# Shaping a minibinder against a helix-turn-helix domain

A phenylalanine stands out from one helix of the target, a helix-turn-helix domain protein from Ketogulonicigenium vulgare, and the starting minibinder surrounds it with nonpolar side chains. All structures and binding effects here are computed estimates that only experiments could confirm.

Target sequence: MTSLCPHNVDYSKSTFSGLPKISQFVNYSSMGNKRSEPGQYAEIGDRLEAIRKVFSDLNQKDWAEKHHFGHSTYNNWVTGIRRIPVESAEALCDLYGVDLDFIYRGRRDGLPDNLKKVL

Starting binder: SPEERELMRLFQLFRRWYKELVIPLGLDKNLSIKNDYDDIMEMAEEGRGNVDALYDAMDDVVTLMKQVEKLLQ

Predicted starting complex, target first:
Amino acid sequence: MTSLCPHNVDYSKSTFSGLPKISQFVNYSSMGNKRSEPGQYAEIGDRLEAIRKVFSDLNQKDWAEKHHFGHSTYNNWVTGIRRIPVESAEALCDLYGVDLDFIYRGRRDGLPDNLKKVL
Amino acid sequence: SPEERELMRLFQLFRRWYKELVIPLGLDKNLSIKNDYDDIMEMAEEGRGNVDALYDAMDDVVTLMKQVEKLLQ
Repeated sequence: MTSLCPHNVDYSKSTFSGLPKISQFVNYSSMGNKRSEPGQYAEIGDRLEAIRKVFSDLNQKDWAEKHHFGHSTYNNWVTGIRRIPVESAEALCDLYGVDLDFIYRGRRDGLPDNLKKVL
Repeated sequence: SPEERELMRLFQLFRRWYKELVIPLGLDKNLSIKNDYDDIMEMAEEGRGNVDALYDAMDDVVTLMKQVEKLLQ
């Protein structure tokens, strides 16, 4: 009996029994230091969240899943530690009628009038 | 640094997990999983010389592995 920690049940096939387990990584994830500075792209992240909130009732996880962004990837854009890649930003532009100047630069003058009122 | 070397070893181990579990099960066809994997590996490479960035990426490793584990239940 494994000591009641999460164990091999997560890798349900015997051909995978020698593979890395989550427990090998968890000790290092909890050891991360608090970052001393905010994410430099936080303003971009705020505008991505504005788009999500205007166009959906979905939480961040379900929104990222809908768009195939990756759950952690979207969170990193929102916090601003990473910048949304242009291809993903273009997908939002195509779907929701925003533009790259809004997403990246915060310019509102290119938005349709109905979106200027709510973004 | 010894700390950075150990983290990079863990990212190599994570890459092996992806190639030997996720890909054979077809879970890489889930674009959210694939895009998280790709972003994590990019964060690890870009984080060379910045141990705090590597620890942030390791948090995302654990998150993705938990997501896959849930799908396999």

That phenylalanine is target F25. The binder's first and third helices cover it and the neighbouring Y28, while its second helix faces target H68 to T73 and R82. Each step makes swaps in the template, the best design so far, and is judged against it.

## D36→E

D36→E, in the binder's second helix, comes out far behind in the prediction. The aspartate hydrogen-bonds to the backbone of target H71, S72 and T73, where a helix begins and free NH groups typically welcome a carboxylate. Glutamate keeps the charge but yields no reliable pose, suggesting that it overshoots this spot. The template stays.

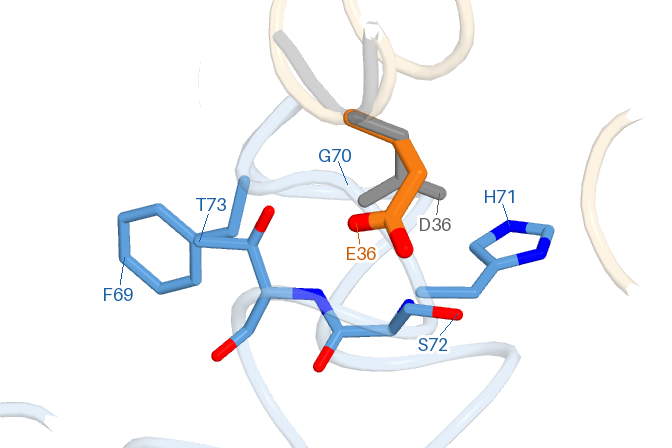
D36→E laid onto the earlier pose beside target F69 to T73, with the old side chain gray, the new one orange and target residues blue. In every panel, a dashed line is a polar contact in that particular model; the discussion ignores those that don't recur across predictions.

## M58→I and T63→Y

Together, M58→I and T63→Y in the third helix are expected to help. Methionine lay against target F25 and Y28; isoleucine meets Y28 and S29. Threonine only grazed target S72, whereas tyrosine reaches H71, plausibly adding ring-to-ring packing. Neither swap can be credited alone, and both enter the template.

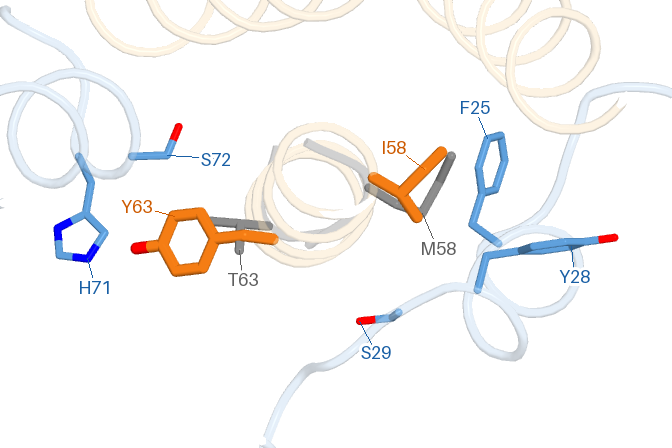
M58→I and T63→Y with target F25, Y28, S29, H71 and S72.

## D36→Y

The prediction puts D36→Y far behind. Aspartate's hydrogen bonds to target H71, S72 and T73 give way to a complex that cannot be modelled with confidence. A bulky, neutral ring probably cannot occupy a niche suited to a short carboxylate, and D36 remains.

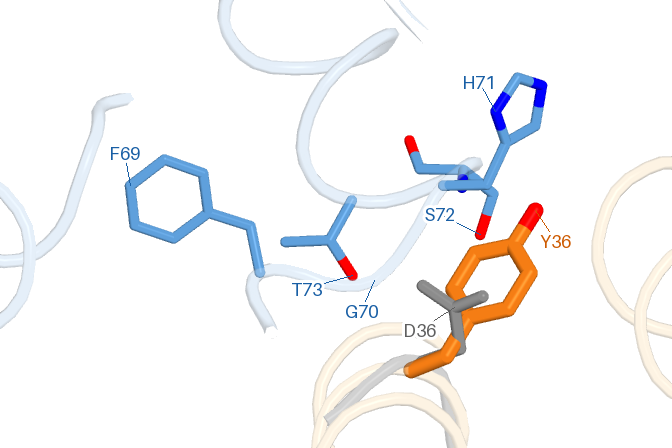
D36→Y laid onto the earlier pose beside target F69 to T73.

## G26→A and V62→I

Pairing G26→A with V62→I is expected to hurt badly, and the template is unchanged. Binder G26, in a loop, hardly reaches target L4, while V62 in the third helix rests on target F25. No dependable pose emerges for the variant. Alanine might strain the turn, or isoleucine might crowd the phenylalanine; the pair cannot tell us which.

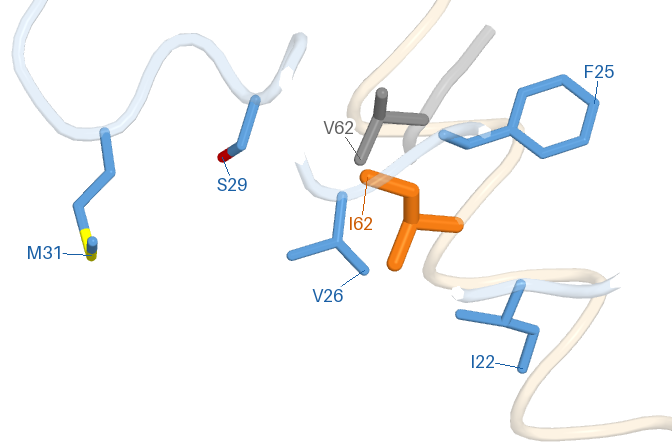
V62→I with target I22, F25, V26, S29 and M31.

## D39→M

With D39→M in the second helix, the design comes out ahead in the prediction. Aspartate touched target T73, hydrogen-bonded to N76 and formed a salt bridge with R82. Methionine gives up those polar bonds and lies across S72, T73, N76 and R82. A longer, flexible side chain may simply fit this surface better. M39 is carried forward.

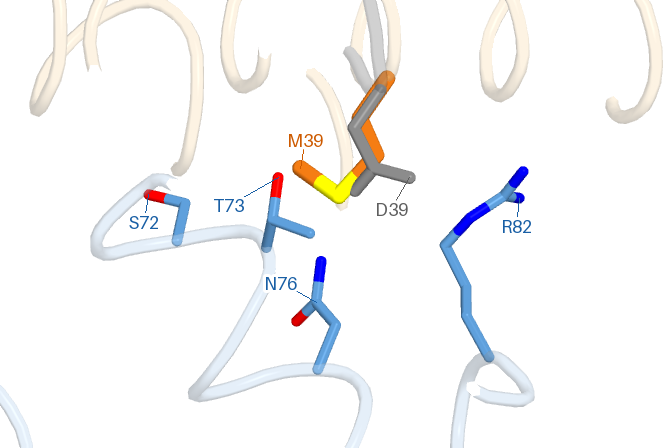
D39→M with target S72, T73, N76 and R82.

## Y63→R

Y63→R is expected to hurt. The binder's tyrosine both packs against and hydrogen-bonds to target H71, while arginine bonds to S72 instead. Binder K70 also ends up near target K61, a like charge. Lost ring packing and added repulsion could both contribute, and the template keeps Y63.

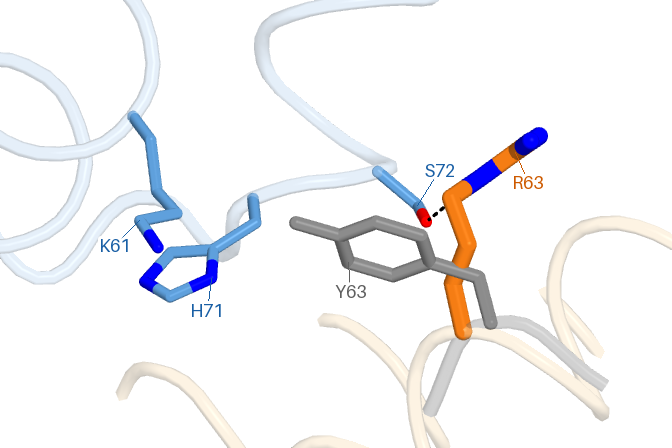
Y63→R with target K61, H71 and S72.

## Y55→F and Q67→W

The third-helix swaps Y55→F and Q67→W come out ahead in the prediction. Phenylalanine keeps tyrosine's contact with target Y28 and adds M31. Tryptophan settles against target H71, which glutamine scarcely reached, and binder N35 shifts toward target F69 and G70. Wider nonpolar contact is a reasonable explanation, though the shares are unknown. Both join the template.

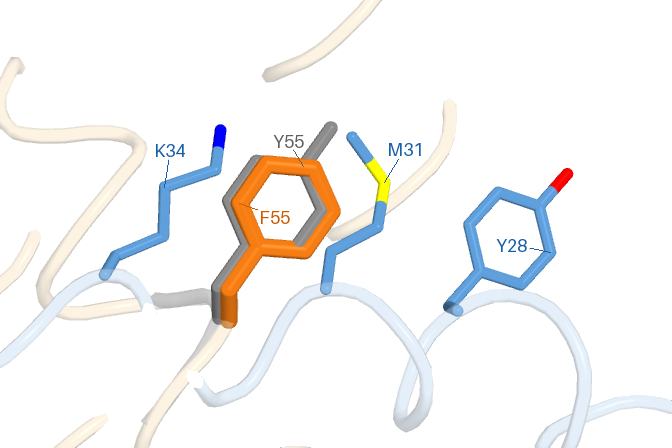
Y55→F with target Y28, M31 and K34.

## L21→R and P24→V

Combining L21→R and P24→V in the first helix makes no real difference to the prediction. Leucine touches target Y11, F16 and L19, but arginine retains only L19. Neither proline nor valine makes a lasting target contact here. The contacts do not explain why the lost packing costs so little. The template stands.

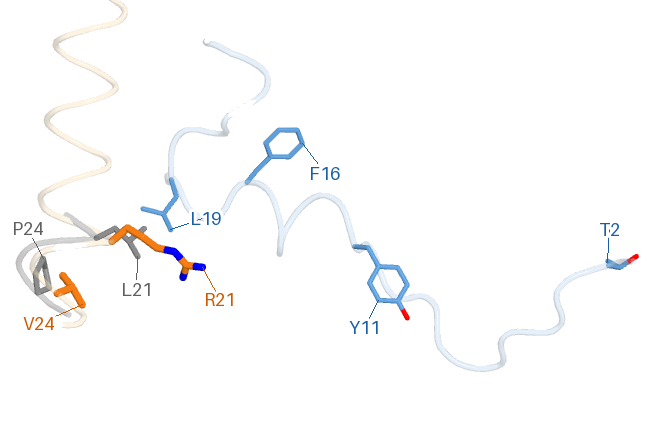
L21→R and P24→V with target T2, Y11, F16 and L19.

## E20→Q and P24→A

E20→Q with P24→A falls behind in the prediction and is not kept. Glutamine touches target L19 as glutamate did, and alanine, like proline, has no steady partner. Yet the pose shifts: binder L31 leaves target H68, and binder D36 approaches the similarly charged target E90. That rearrangement may be the cost, but the local contacts do not reveal its cause.

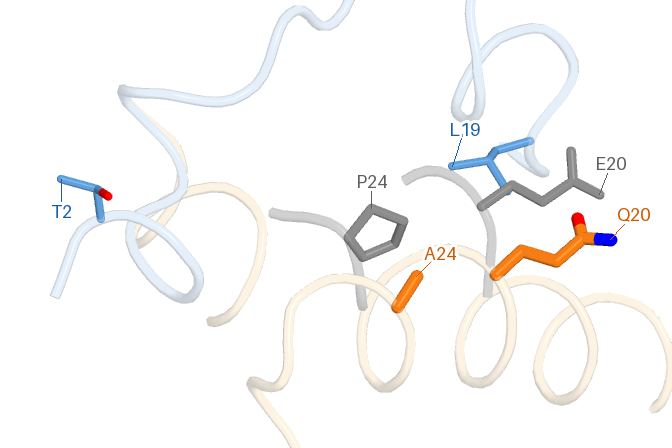
E20→Q and P24→A with target T2 and L19.

## P24→V

Alone, P24→V leaves the prediction about level. Valine now touches target F16, where proline had no stable contact, but to no evident benefit. This also suggests that the earlier L21→R was roughly neutral itself. P24 stays.

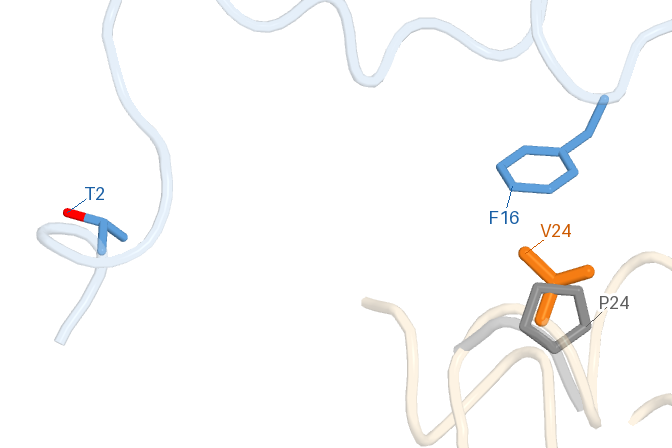
P24→V with target T2 and F16.

## M39→E

M39→E is expected neither to help nor to hurt. Glutamate trades methionine's broad packing for contact with target T73 and a salt bridge to R82. Since glutamate matches methionine, which beat aspartate, reach may matter more here than charge. The template retains M39.

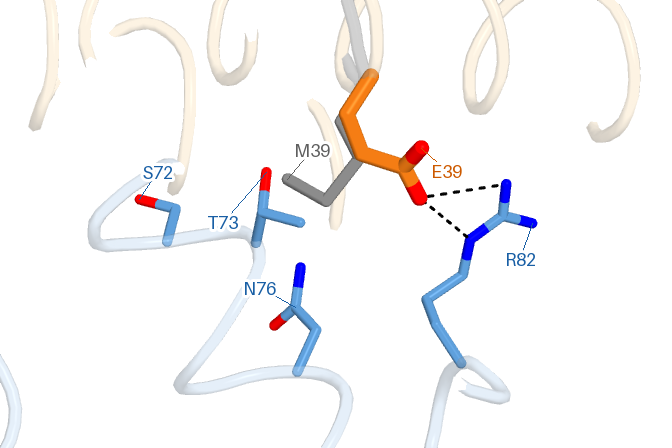
M39→E with target S72, T73, N76 and R82.

## S32→I

In the prediction, S32→I in the second helix comes out behind. Serine touches target E65 and hydrogen-bonds to the backbone of F69. Isoleucine spreads over E65, H68, G70 and H71 but cannot make that bond, and binder N35 loses its hold on target F69 and G70. Extra bulk seems a poor exchange for a polar fit, so S32 remains.

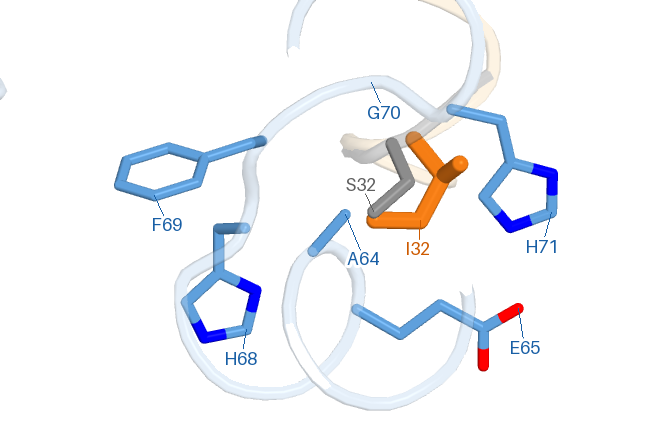
S32→I with target A64, E65 and H68 to H71.

## S32→K and D56→E

A large predicted setback follows S32→K with D56→E, and both are discarded. Binder S32 bonded to the backbone of target F69, while D56 in the third helix only brushed target G32. The variant has no trustworthy pose. Lysine may be too large beside the target loop, echoing isoleucine, but D56→E could share the blame.

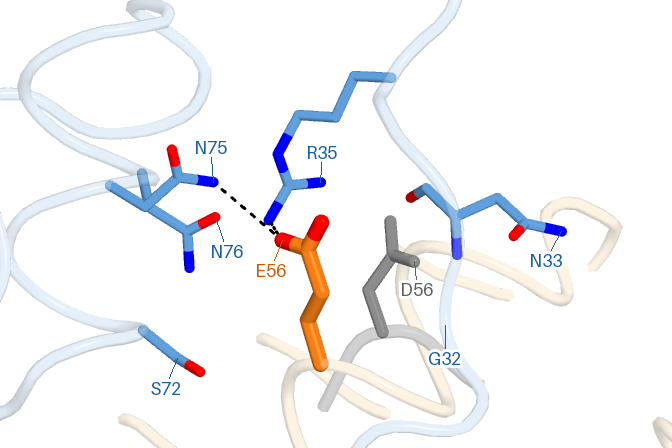
D56→E with target G32, N33, R35, S72, N75 and N76.

## F55→R and W67→E

F55→R and W67→E are jointly expected to hurt. Arginine replaces packing on target Y28 and M31 with a hydrogen bond to Y28's backbone. Glutamate abandons target H71 for a salt bridge with K61. These exposed polar bonds apparently fail to repay the lost aromatic contacts, and the template keeps both rings.

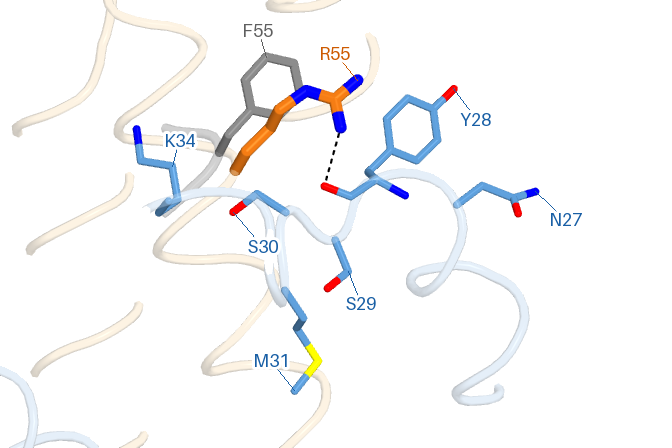
F55→R with target N27 to M31 and K34.

## F55→N and D60→K

The pair F55→N and D60→K lands far behind in the prediction. Asparagine only skims target Y28 and S30, losing phenylalanine's packing on Y28 and M31. Lysine, also in the third helix, keeps aspartate's contacts with target S72 and N76 and adds a hydrogen bond to N75. The missing ring, the reversed charge or both could be responsible. Neither swap is adopted.

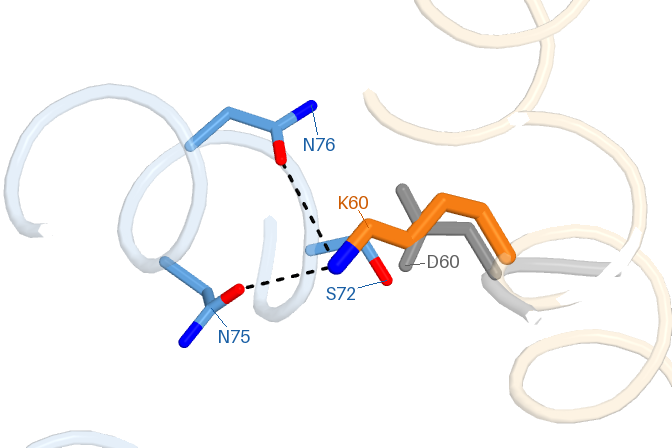
D60→K with target S72, N75 and N76.

## L25→R and L31→P

L25→R and L31→P produce a predicted draw. In the first helix, arginine touches target F16 where leucine touched V9. In the second, proline preserves leucine's contact with target H68. These positions seem tolerant, at least as a pair, and the template is unchanged.

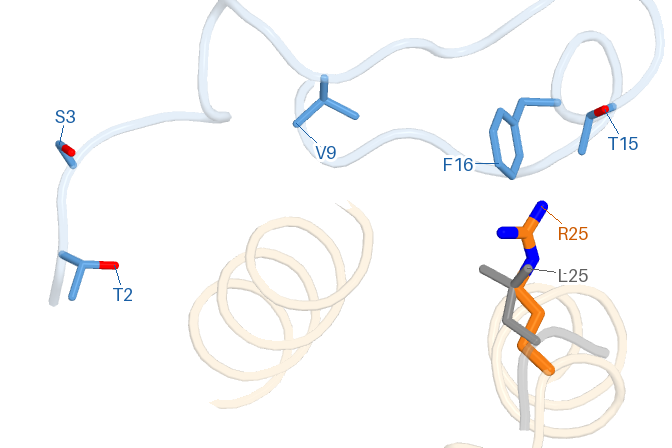
L25→R with target T2, S3, V9, T15 and F16.

## The resulting design

The best design carries D39→M, Y55→F, M58→I, T63→Y and Q67→W. It comes out far ahead of the start in the prediction, with a confidently modelled interface.

Final binder: SPEERELMRLFQLFRRWYKELVIPLGLDKNLSIKNDYDMIMEMAEEGRGNVDALFDAIDDVVYLMKWVEKLLQ

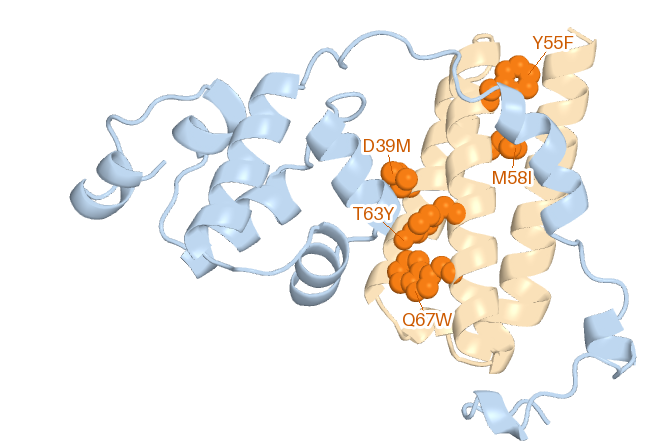
The final complex, with the target pale blue, the binder pale orange and side chains that differ from the start as orange spheres.

## What this target wants

The predictions favor nonpolar cover for target F25 and Y28, supplied by binder L7, L10, F14, I58, V61, V62 and M65, though most of these were never varied. They also favor aromatic side chains at binder 55, against target Y28 and M31, and at 63 and 67, against target H71. Only position 63 was tested alone.

Along target F69 to T73, the models prefer short polar residues: aspartate at binder 36 and serine at 32, both bonding to the backbone. Binder 39 does best with a longer side chain, methionine or glutamate, near target R82, which also forms salt bridges with binder E42 and E46. Binder 21, 24, 25 and 31 look more forgiving in the swaps tried.

The predictions argue against enlarging binder 32 or 36 and against trading the aromatic rings for polar or charged groups. G26→A with V62→I, and E20→Q with P24→A, are also best avoided, although the responsible swap in each pair remains unknown.